# Fitting a nanobody to a charged helix and its neighbouring loops

A surface that mixes charged and oily side chains poses a chemical problem: a binder must cover the nonpolar parts without stripping water from charges it cannot pair. Here that surface belongs to 2,3,4,5-tetrahydropyridine-2,6-dicarboxylate N-succinyltransferase, and the binder is a nanobody. All structures and binding outcomes below are computed, not measured.

Target: MSLQQTIENIWDNRDLLQNEDSKKAIREVISLLDSGELRVAEPTENGWQVNEWVKKAVVMYFPIQKMETIEVGPFEFHDKIPLKRNYAEKGVRVVPHAIAREGSFVASGVILMPSYVNIGAYVDSGTMVDTWATVGSCAQIGKNVHLSGGVGIGGVLEPLQAAPVIIEDDCFIGSRCIVVEGVHVEREAVLGANVVLTASTKIIDVTGDEPVEIKGRVPARSVVIPGSYTKQYPAGEYQVPCALIIGQRKESTDKKTSLNDALRENNVAV

Starting nanobody: QVQLVESGGGLVQPGRSLRLSCAASGYGSRPRYMAWYRQAPGKQRELVASIGPLGVIIYADSVKGRFTISRDNGKNTVYLQMNSLKPEDTAVYYCNVGYGIYWGQGTQVTVSS

Predicted starting complex, target first:
Amino acid sequence: MSLQQTIENIWDNRDLLQNEDSKKAIREVISLLDSGELRVAEPTENGWQVNEWVKKAVVMYFPIQKMETIEVGPFEFHDKIPLKRNYAEKGVRVVPHAIAREGSFVASGVILMPSYVNIGAYVDSGTMVDTWATVGSCAQIGKNVHLSGGVGIGGVLEPLQAAPVIIEDDCFIGSRCIVVEGVHVEREAVLGANVVLTASTKIIDVTGDEPVEIKGRVPARSVVIPGSYTKQYPAGEYQVPCALIIGQRKESTDKKTSLNDALRENNVAV
Amino acid sequence: QVQLVESGGGLVQPGRSLRLSCAASGYGSRPRYMAWYRQAPGKQRELVASIGPLGVIIYADSVKGRFTISRDNGKNTVYLQMNSLKPEDTAVYYCNVGYGIYWGQGTQVTVSS
Repeated sequence: MSLQQTIENIWDNRDLLQNEDSKKAIREVISLLDSGELRVAEPTENGWQVNEWVKKAVVMYFPIQKMETIEVGPFEFHDKIPLKRNYAEKGVRVVPHAIAREGSFVASGVILMPSYVNIGAYVDSGTMVDTWATVGSCAQIGKNVHLSGGVGIGGVLEPLQAAPVIIEDDCFIGSRCIVVEGVHVEREAVLGANVVLTASTKIIDVTGDEPVEIKGRVPARSVVIPGSYTKQYPAGEYQVPCALIIGQRKESTDKKTSLNDALRENNVAV
Repeated sequence: QVQLVESGGGLVQPGRSLRLSCAASGYGSRPRYMAWYRQAPGKQRELVASIGPLGVIIYADSVKGRFTISRDNGKNTVYLQMNSLKPEDTAVYYCNVGYGIYWGQGTQVTVSS
């Protein structure tokens, strides 16, 4: 049986979790995630593929791990999942007191300001994870992304079929943005400060003559800001938050200039 | 950058043995997932054997008991010892490192009278 077939078999026959061979197979998956050799979701020619069997292994990792106390000077942790280590040889800068868990991948050239990266997350090269940003379980963060201060990227382990949040290459995610529930932010997109995206948040393209409403996806190079729409409730008329696509970043080999032009031209607070 | 160099393929008679080698460069010192795949004409590429970072070994049912995967971590090299070769083992054999990420160019194994 392949590693995938082994994990699927354990998932379907949970009594097997007592077997040392089953525990080794689960730990192999976690090791592959930790090194970036395996991903919860990955790009393909036909779009992103979610590897549900990998999520099954992550879920099954918790019951096979033991609670342990970790003491760090005046701080104490008591948890089942070890912290990621060996950042110097990984080429990652980690500013106190940033934490990444075992089974997350953080590529060379990443900077972790005091922030949190959870199990199953993938953070690709050159990305900045700024102060108080969170990269939730299984989230996929592309190359050269900027996750500004206080950004919350939501996690997902269950239900297994739920897609992780995906932030593609060269995105700029402004201060205190929230992106959760498997929302997909396509390459080179720009989210201004305080944009909140859930699976149900309206994303309204207002660049044309008529509004175009979408959910769960920010198209490539979109410039997005917080907005609101009017909604009638039994208790009266109220303004409900949404996100507005107000422009498009120019496609360019000079990514910094393209980003700066988009921010200036659209008067985007970040 | 990771480079893979495969060797050891050839033409052999049924019942004979071959040993494939794949040297990986550009990896760090830590054990990685390493595998052998094969592709026969008109068929999809299939897993033959793998060895994971923690030493878990997997064989395809068709080769179990005949083939042995092993690894020398000091040389970043994975081996496939192929004993009792059959005509149905005829294929291009590919080295894989990093769970599908890096692939060698392939080495031809032909088993025929």

Numbering runs sequentially along each chain, without an antibody scheme. At the start, the binder's CDR2 lies along the target helix bearing K24, R27, E28 and L32, while CDR1 and CDR3 meet the target's loop residue E37. Every change is made in the binder.

## CDR2 along the target helix

Here's the takeaway for P31→F with L54→Y: predicted binding improves. P31 has no steady contact, whereas F31 rests against the target's E37. Y54 keeps leucine's contacts with the target's R27 and E28 and extends to S31. Meanwhile, the binder's R32 trades its salt bridge to E37 for one to D34 and hydrogen-bonds to the target's S31. Either new ring could help by covering more surface, and both carry forward.

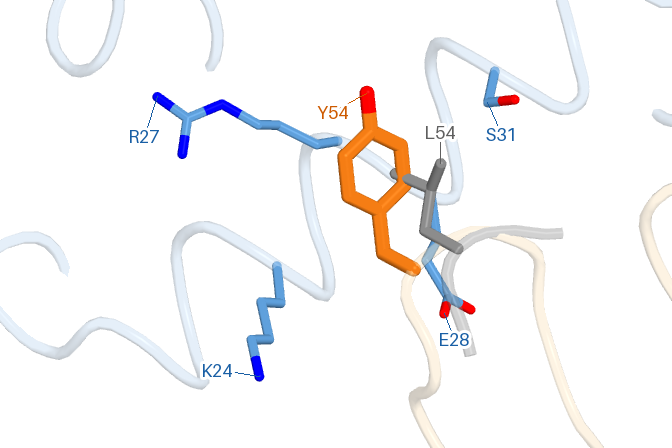
L54→Y beside the target's K24, R27, E28 and S31, with the old side chain gray, the new one orange and target residues blue. Only one of the repeated predictions is pictured each time, with dashes for its possible hydrogen bonds; a bond that most other predictions lack is treated as absent in the text.

Here is the call for Y33→F with Y54→L: modelled binding is about flat. F33 still touches the target's L32 and bonds to E37 through its backbone, so the tyrosine hydroxyl seems dispensable. L54 gives up the target's S31 but adds packing and a backbone hydrogen bond to K24, perhaps an even trade. The best design so far stays as it is.

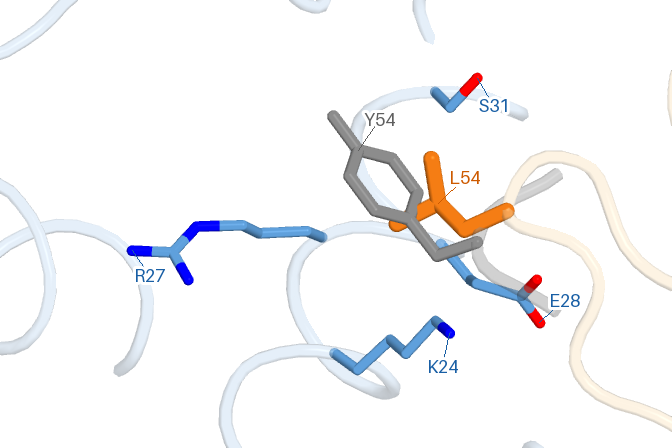
Y54→L beside the target's K24, R27, E28 and S31.

What Y54→Q and G98→Y produce is far weaker predicted binding. The complex has no reliable placement, so there are no new contacts to read. Glutamine may cover the target's R27 and E28 less well than a ring does, or tyrosine may not fit where G98 just grazes E37. Neither change is kept.

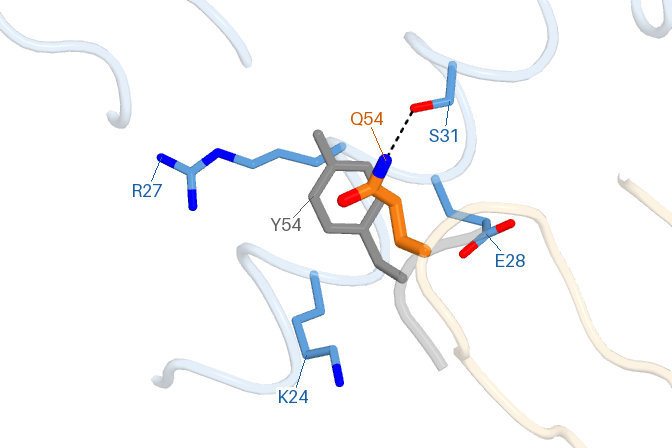
Y54→Q with the target's K24, R27, E28 and S31.

## The helix and the target's N-terminus

If Y54→L and I58→Y are introduced, the predicted verdict is improvement. L54 again reaches the target's K24. Y58 retains isoleucine's contacts with the target's M1, S2 and L3, and also packs against and hydrogen-bonds to T6. The binder's R32 loses its D34 salt bridge and its bond to the S31 backbone. Since Y54→L was part of a neutral pair earlier, the longer reach of Y58 is the likelier source of the gain. Both changes carry forward.

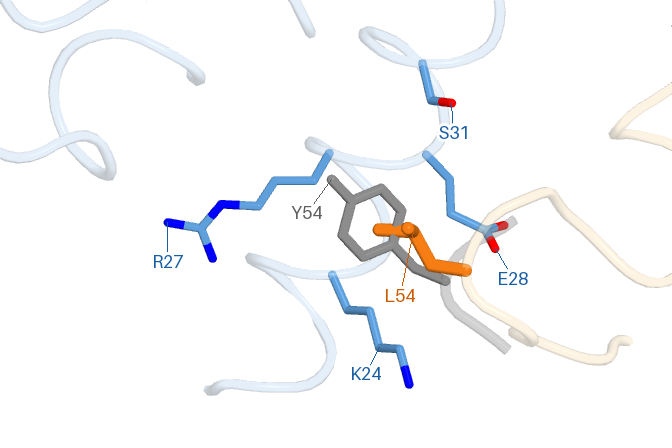
Y54→L among the target's K24, R27, E28 and S31.

After Y33→F and V56→T, the binder is expected to lose affinity relative to the best design so far. F33 preserves tyrosine's contacts. Threonine, shaped like valine but polar, adds a hydrogen bond to the target's E28 and stops touching K24, while the binder's Y58 no longer packs on T6. The new bond may not repay the lost packing and the cost of shedding water. The pair is dropped.

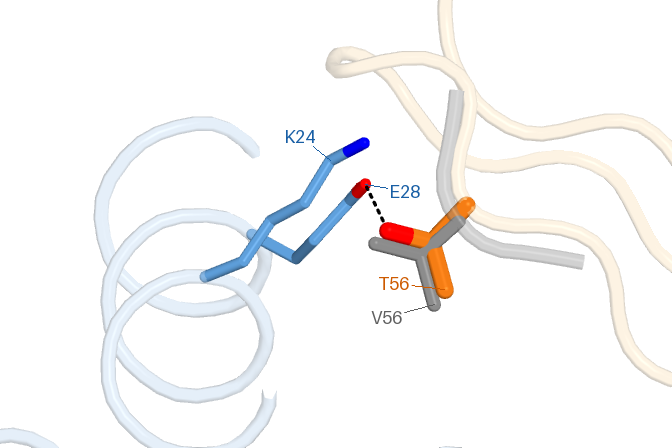
V56→T beside the target's K24 and E28.

R32→K and V56→T, placed in the best design so far, shift predicted binding unfavorably. K32 keeps the backbone bond to the target's E37 but replaces arginine's hydrogen bond to S31 with packing against S35. T56 makes the same trade as before, and Y58 again loses its packing on T6, although the binder's Y99 gains contact with the target's L32. Threonine is common to both setbacks but is never tested alone. Neither change is adopted here.

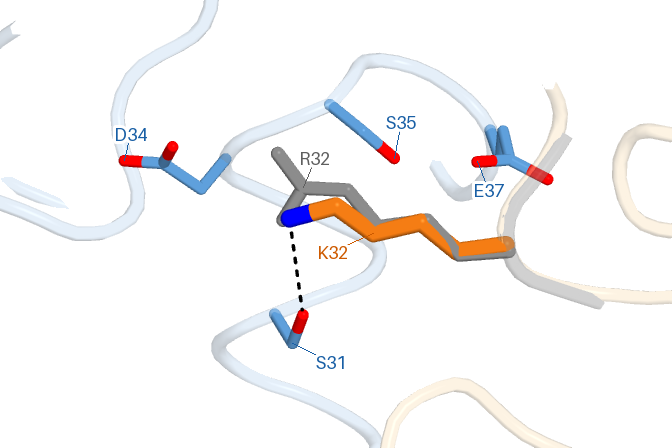
R32→K near the target's S31, D34, S35 and E37.

## CDR1 and CDR3 around the target's E37

The takeaway for F31→T with Y33→K is that predicted binding deteriorates sharply. No dependable pose emerges. The changes remove the rings that lie against the target's E37 and L32, and a charged lysine is plausibly a poor partner for leucine, even with an acid nearby. Both are discarded, with their separate effects unknown.

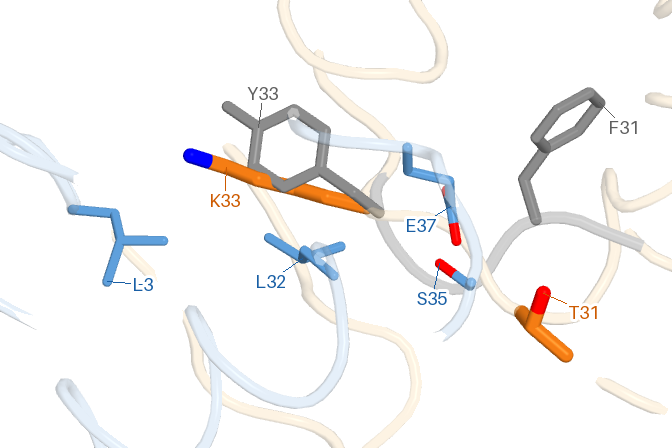
Y33→K and F31→T, laid onto the earlier design's pose, with the target's L3, L32, S35 and E37.

The call for G28→I, R32→K, V56→T and G100→K together is that computed binding is up. Like the glycines they replace, I28 and K100 make no steady target contact. K32 keeps only its backbone bond to the target's E37, and T56 again bonds to E28. Elsewhere, the binder's R30 now bonds to the target's S35 backbone and lies against F105, and Y99 forms a backbone-to-backbone bond with E37. L54 loses its packing on K24, and Y58 its bond to T6.

R32→K and V56→T fared worse as a pair, so the difference lies with one or both glycine replacements. These may restrict the loops to a useful shape, though the contacts cannot show that. All four changes carry forward.

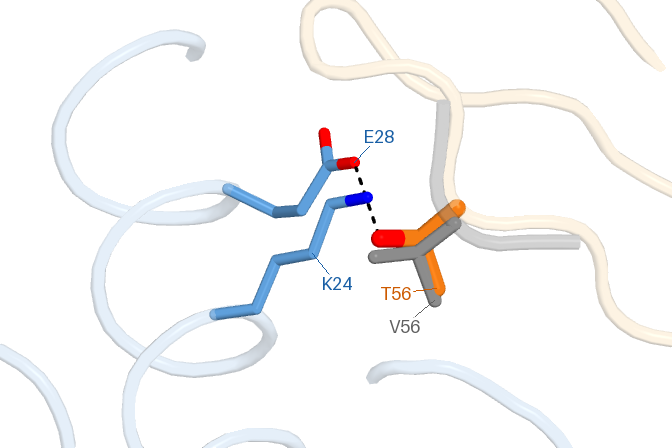
V56→T next to the target's K24 and E28.

What Y59→F and Y99→K yield is a steep fall in predicted binding, with no trustworthy pose. Y59 bonds to the target's M1 through its backbone, which phenylalanine could also do. Suspicion therefore leans toward K99, which puts a charge where a ring covered the target's nonpolar L38 and W53. The pair is dropped.

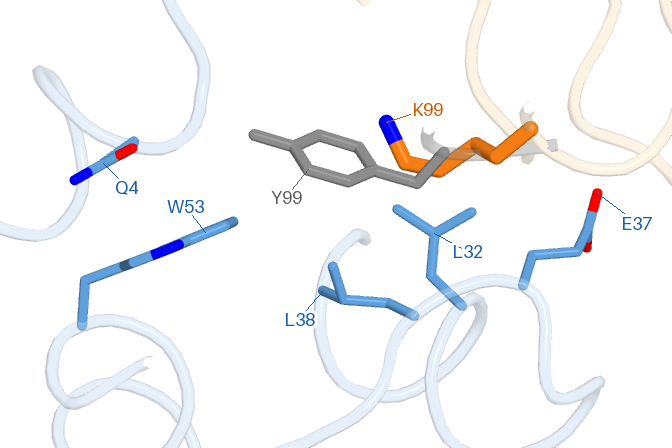
Y99→K with the target's Q4, L32, E37, L38 and W53.

## The span of CDR2 and its flanking loops

If Y33→T, G52→Q, P53→K and Y58→F go in together, the predicted verdict is severe impairment. The pose is too uncertain to interpret. Beforehand, the binder's Y33 and P53 both cover the target's L32, G52 sits at the edge of E28, and Y58 touches M1 and S2. Lost nonpolar cover or crowding at position 52 could explain the result. None of these changes is kept.

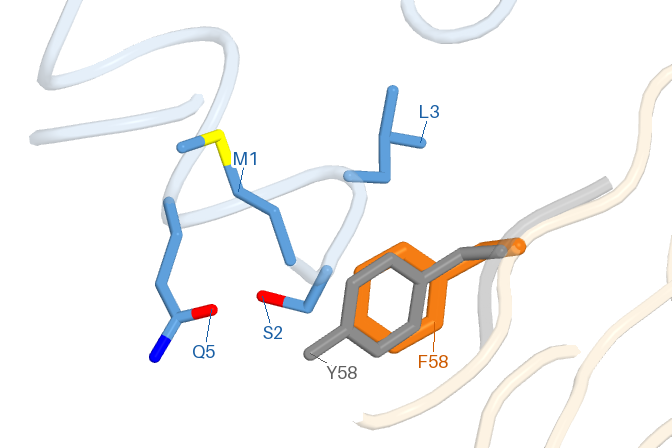
Y58→F, laid onto the earlier design's pose, near the target's M1, S2, L3 and Q5.

After Y58→H and Y59→R, the binder shows lower predicted affinity than the best design so far. H58 keeps tyrosine's packing, adds the target's L3 and bonds to the M1 backbone, while the binder's R30 gains packing on S35. R59, however, only brushes M1, where Y59 made a backbone-to-backbone bond. That loss may outweigh the additions, and both tyrosines stay.

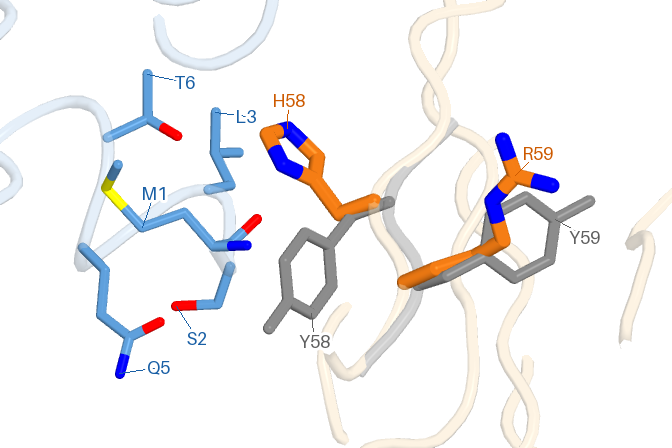
Y58→H and Y59→R beside the target's M1, S2, L3, Q5 and T6.

F31→H and L54→H, placed in the best design so far, move modelled binding strongly downward. H31 still lies against the target's E37. H54 keeps its backbone bonds to K24 and E28 and gains a bond to S31, but leaves R27. The binder's R30 also lets go of the target's S35 and F105. The polar histidines may provide poorer cover than the side chains they replace, and neither is retained.

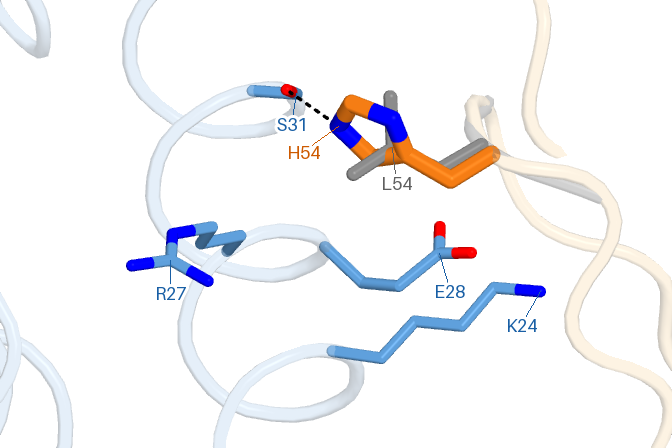
L54→H beside the target's K24, R27, E28 and S31.

Here's the takeaway for G55→A, Y58→R, G98→T and Y99→F: predicted binding deteriorates greatly. R58 leaves the target's M1 and forms a salt bridge with E28, while the binder's A55 and L54 lose their backbone bonds to that acid. T98 packs against the target's E37. F99 keeps L38 and W53 and adds L3, but loses the backbone bond to E37. The binder's R30 also releases S35 and F105. New contacts from its K32 and L54 do not compensate, which suggests that the backbone bonds matter more. All four changes are discarded.

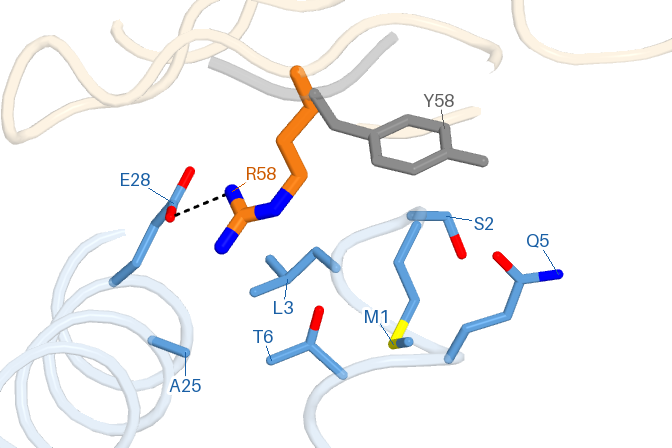
Y58→R with the target's M1, S2, L3, T6 and E28.

The call for G52→S with P53→G is that predicted binding is far down. S52 turns a glancing contact with the target's E28 into a hydrogen bond, but G53 abandons proline's packing on S31 and L32. The binder's L54 loses its backbone bonds to K24 and E28, and framework L47 leaves S2, though Y99 picks up L32. Swapping rigid proline for flexible glycine may loosen the turn. The pair is not kept.

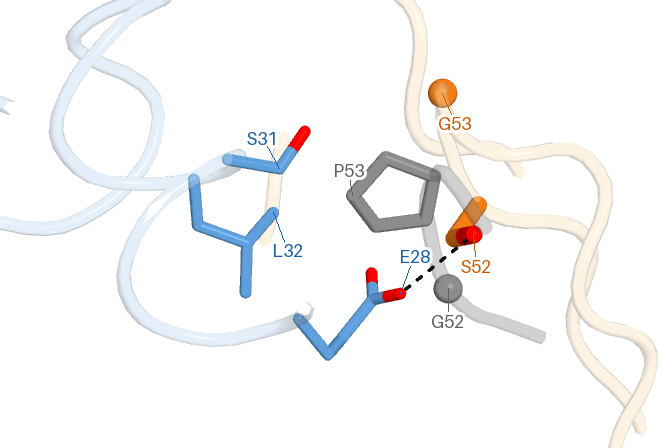
P53→G and G52→S beside the target's E28, S31 and L32.

## The whole interface

The best design overall carries G28→I, P31→F, R32→K, V56→T, I58→Y and G100→K, with position 54 back at leucine. It is predicted to bind far better than the start, and its modelled interface is confident.

Final nanobody: QVQLVESGGGLVQPGRSLRLSCAASGYISRFKYMAWYRQAPGKQRELVASIGPLGTIYYADSVKGRFTISRDNGKNTVYLQMNSLKPEDTAVYYCNVGYKIYWGQGTQVTVSS

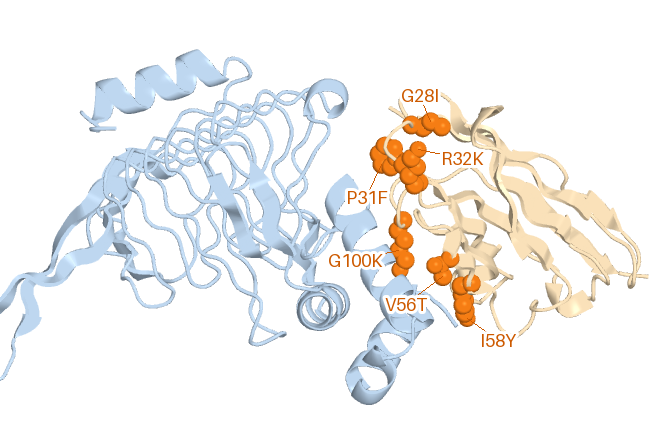
The final complex, with the target pale blue, the binder pale orange and side chains that differ from the start as orange spheres.

The predictions favor a binder that meets the target's E28 and E37 with backbone hydrogen bonds and surrounds them with mostly nonpolar packing. At E28, that means a CDR2 turn with G52, rigid P53, leucine or tyrosine at 54, and G55. Around E37, it means aromatic rings at binder positions 31, 33 and 99, the last two also covering the target's L32, L38 and W53. Tyrosines at 58 and 59 suit the target's N-terminus, and R30 reaches its S35 and F105. K32 and T56 are favored only in the company of I28 and K100, which make no steady contact themselves.

Because the changes come in groups, these preferences remain inferences. The predictions argue against putting charges in place of the rings, replacing the proline or enlarging the glycines of the CDR2 turn, and buying a new hydrogen bond or salt bridge at the expense of the backbone bonds already there.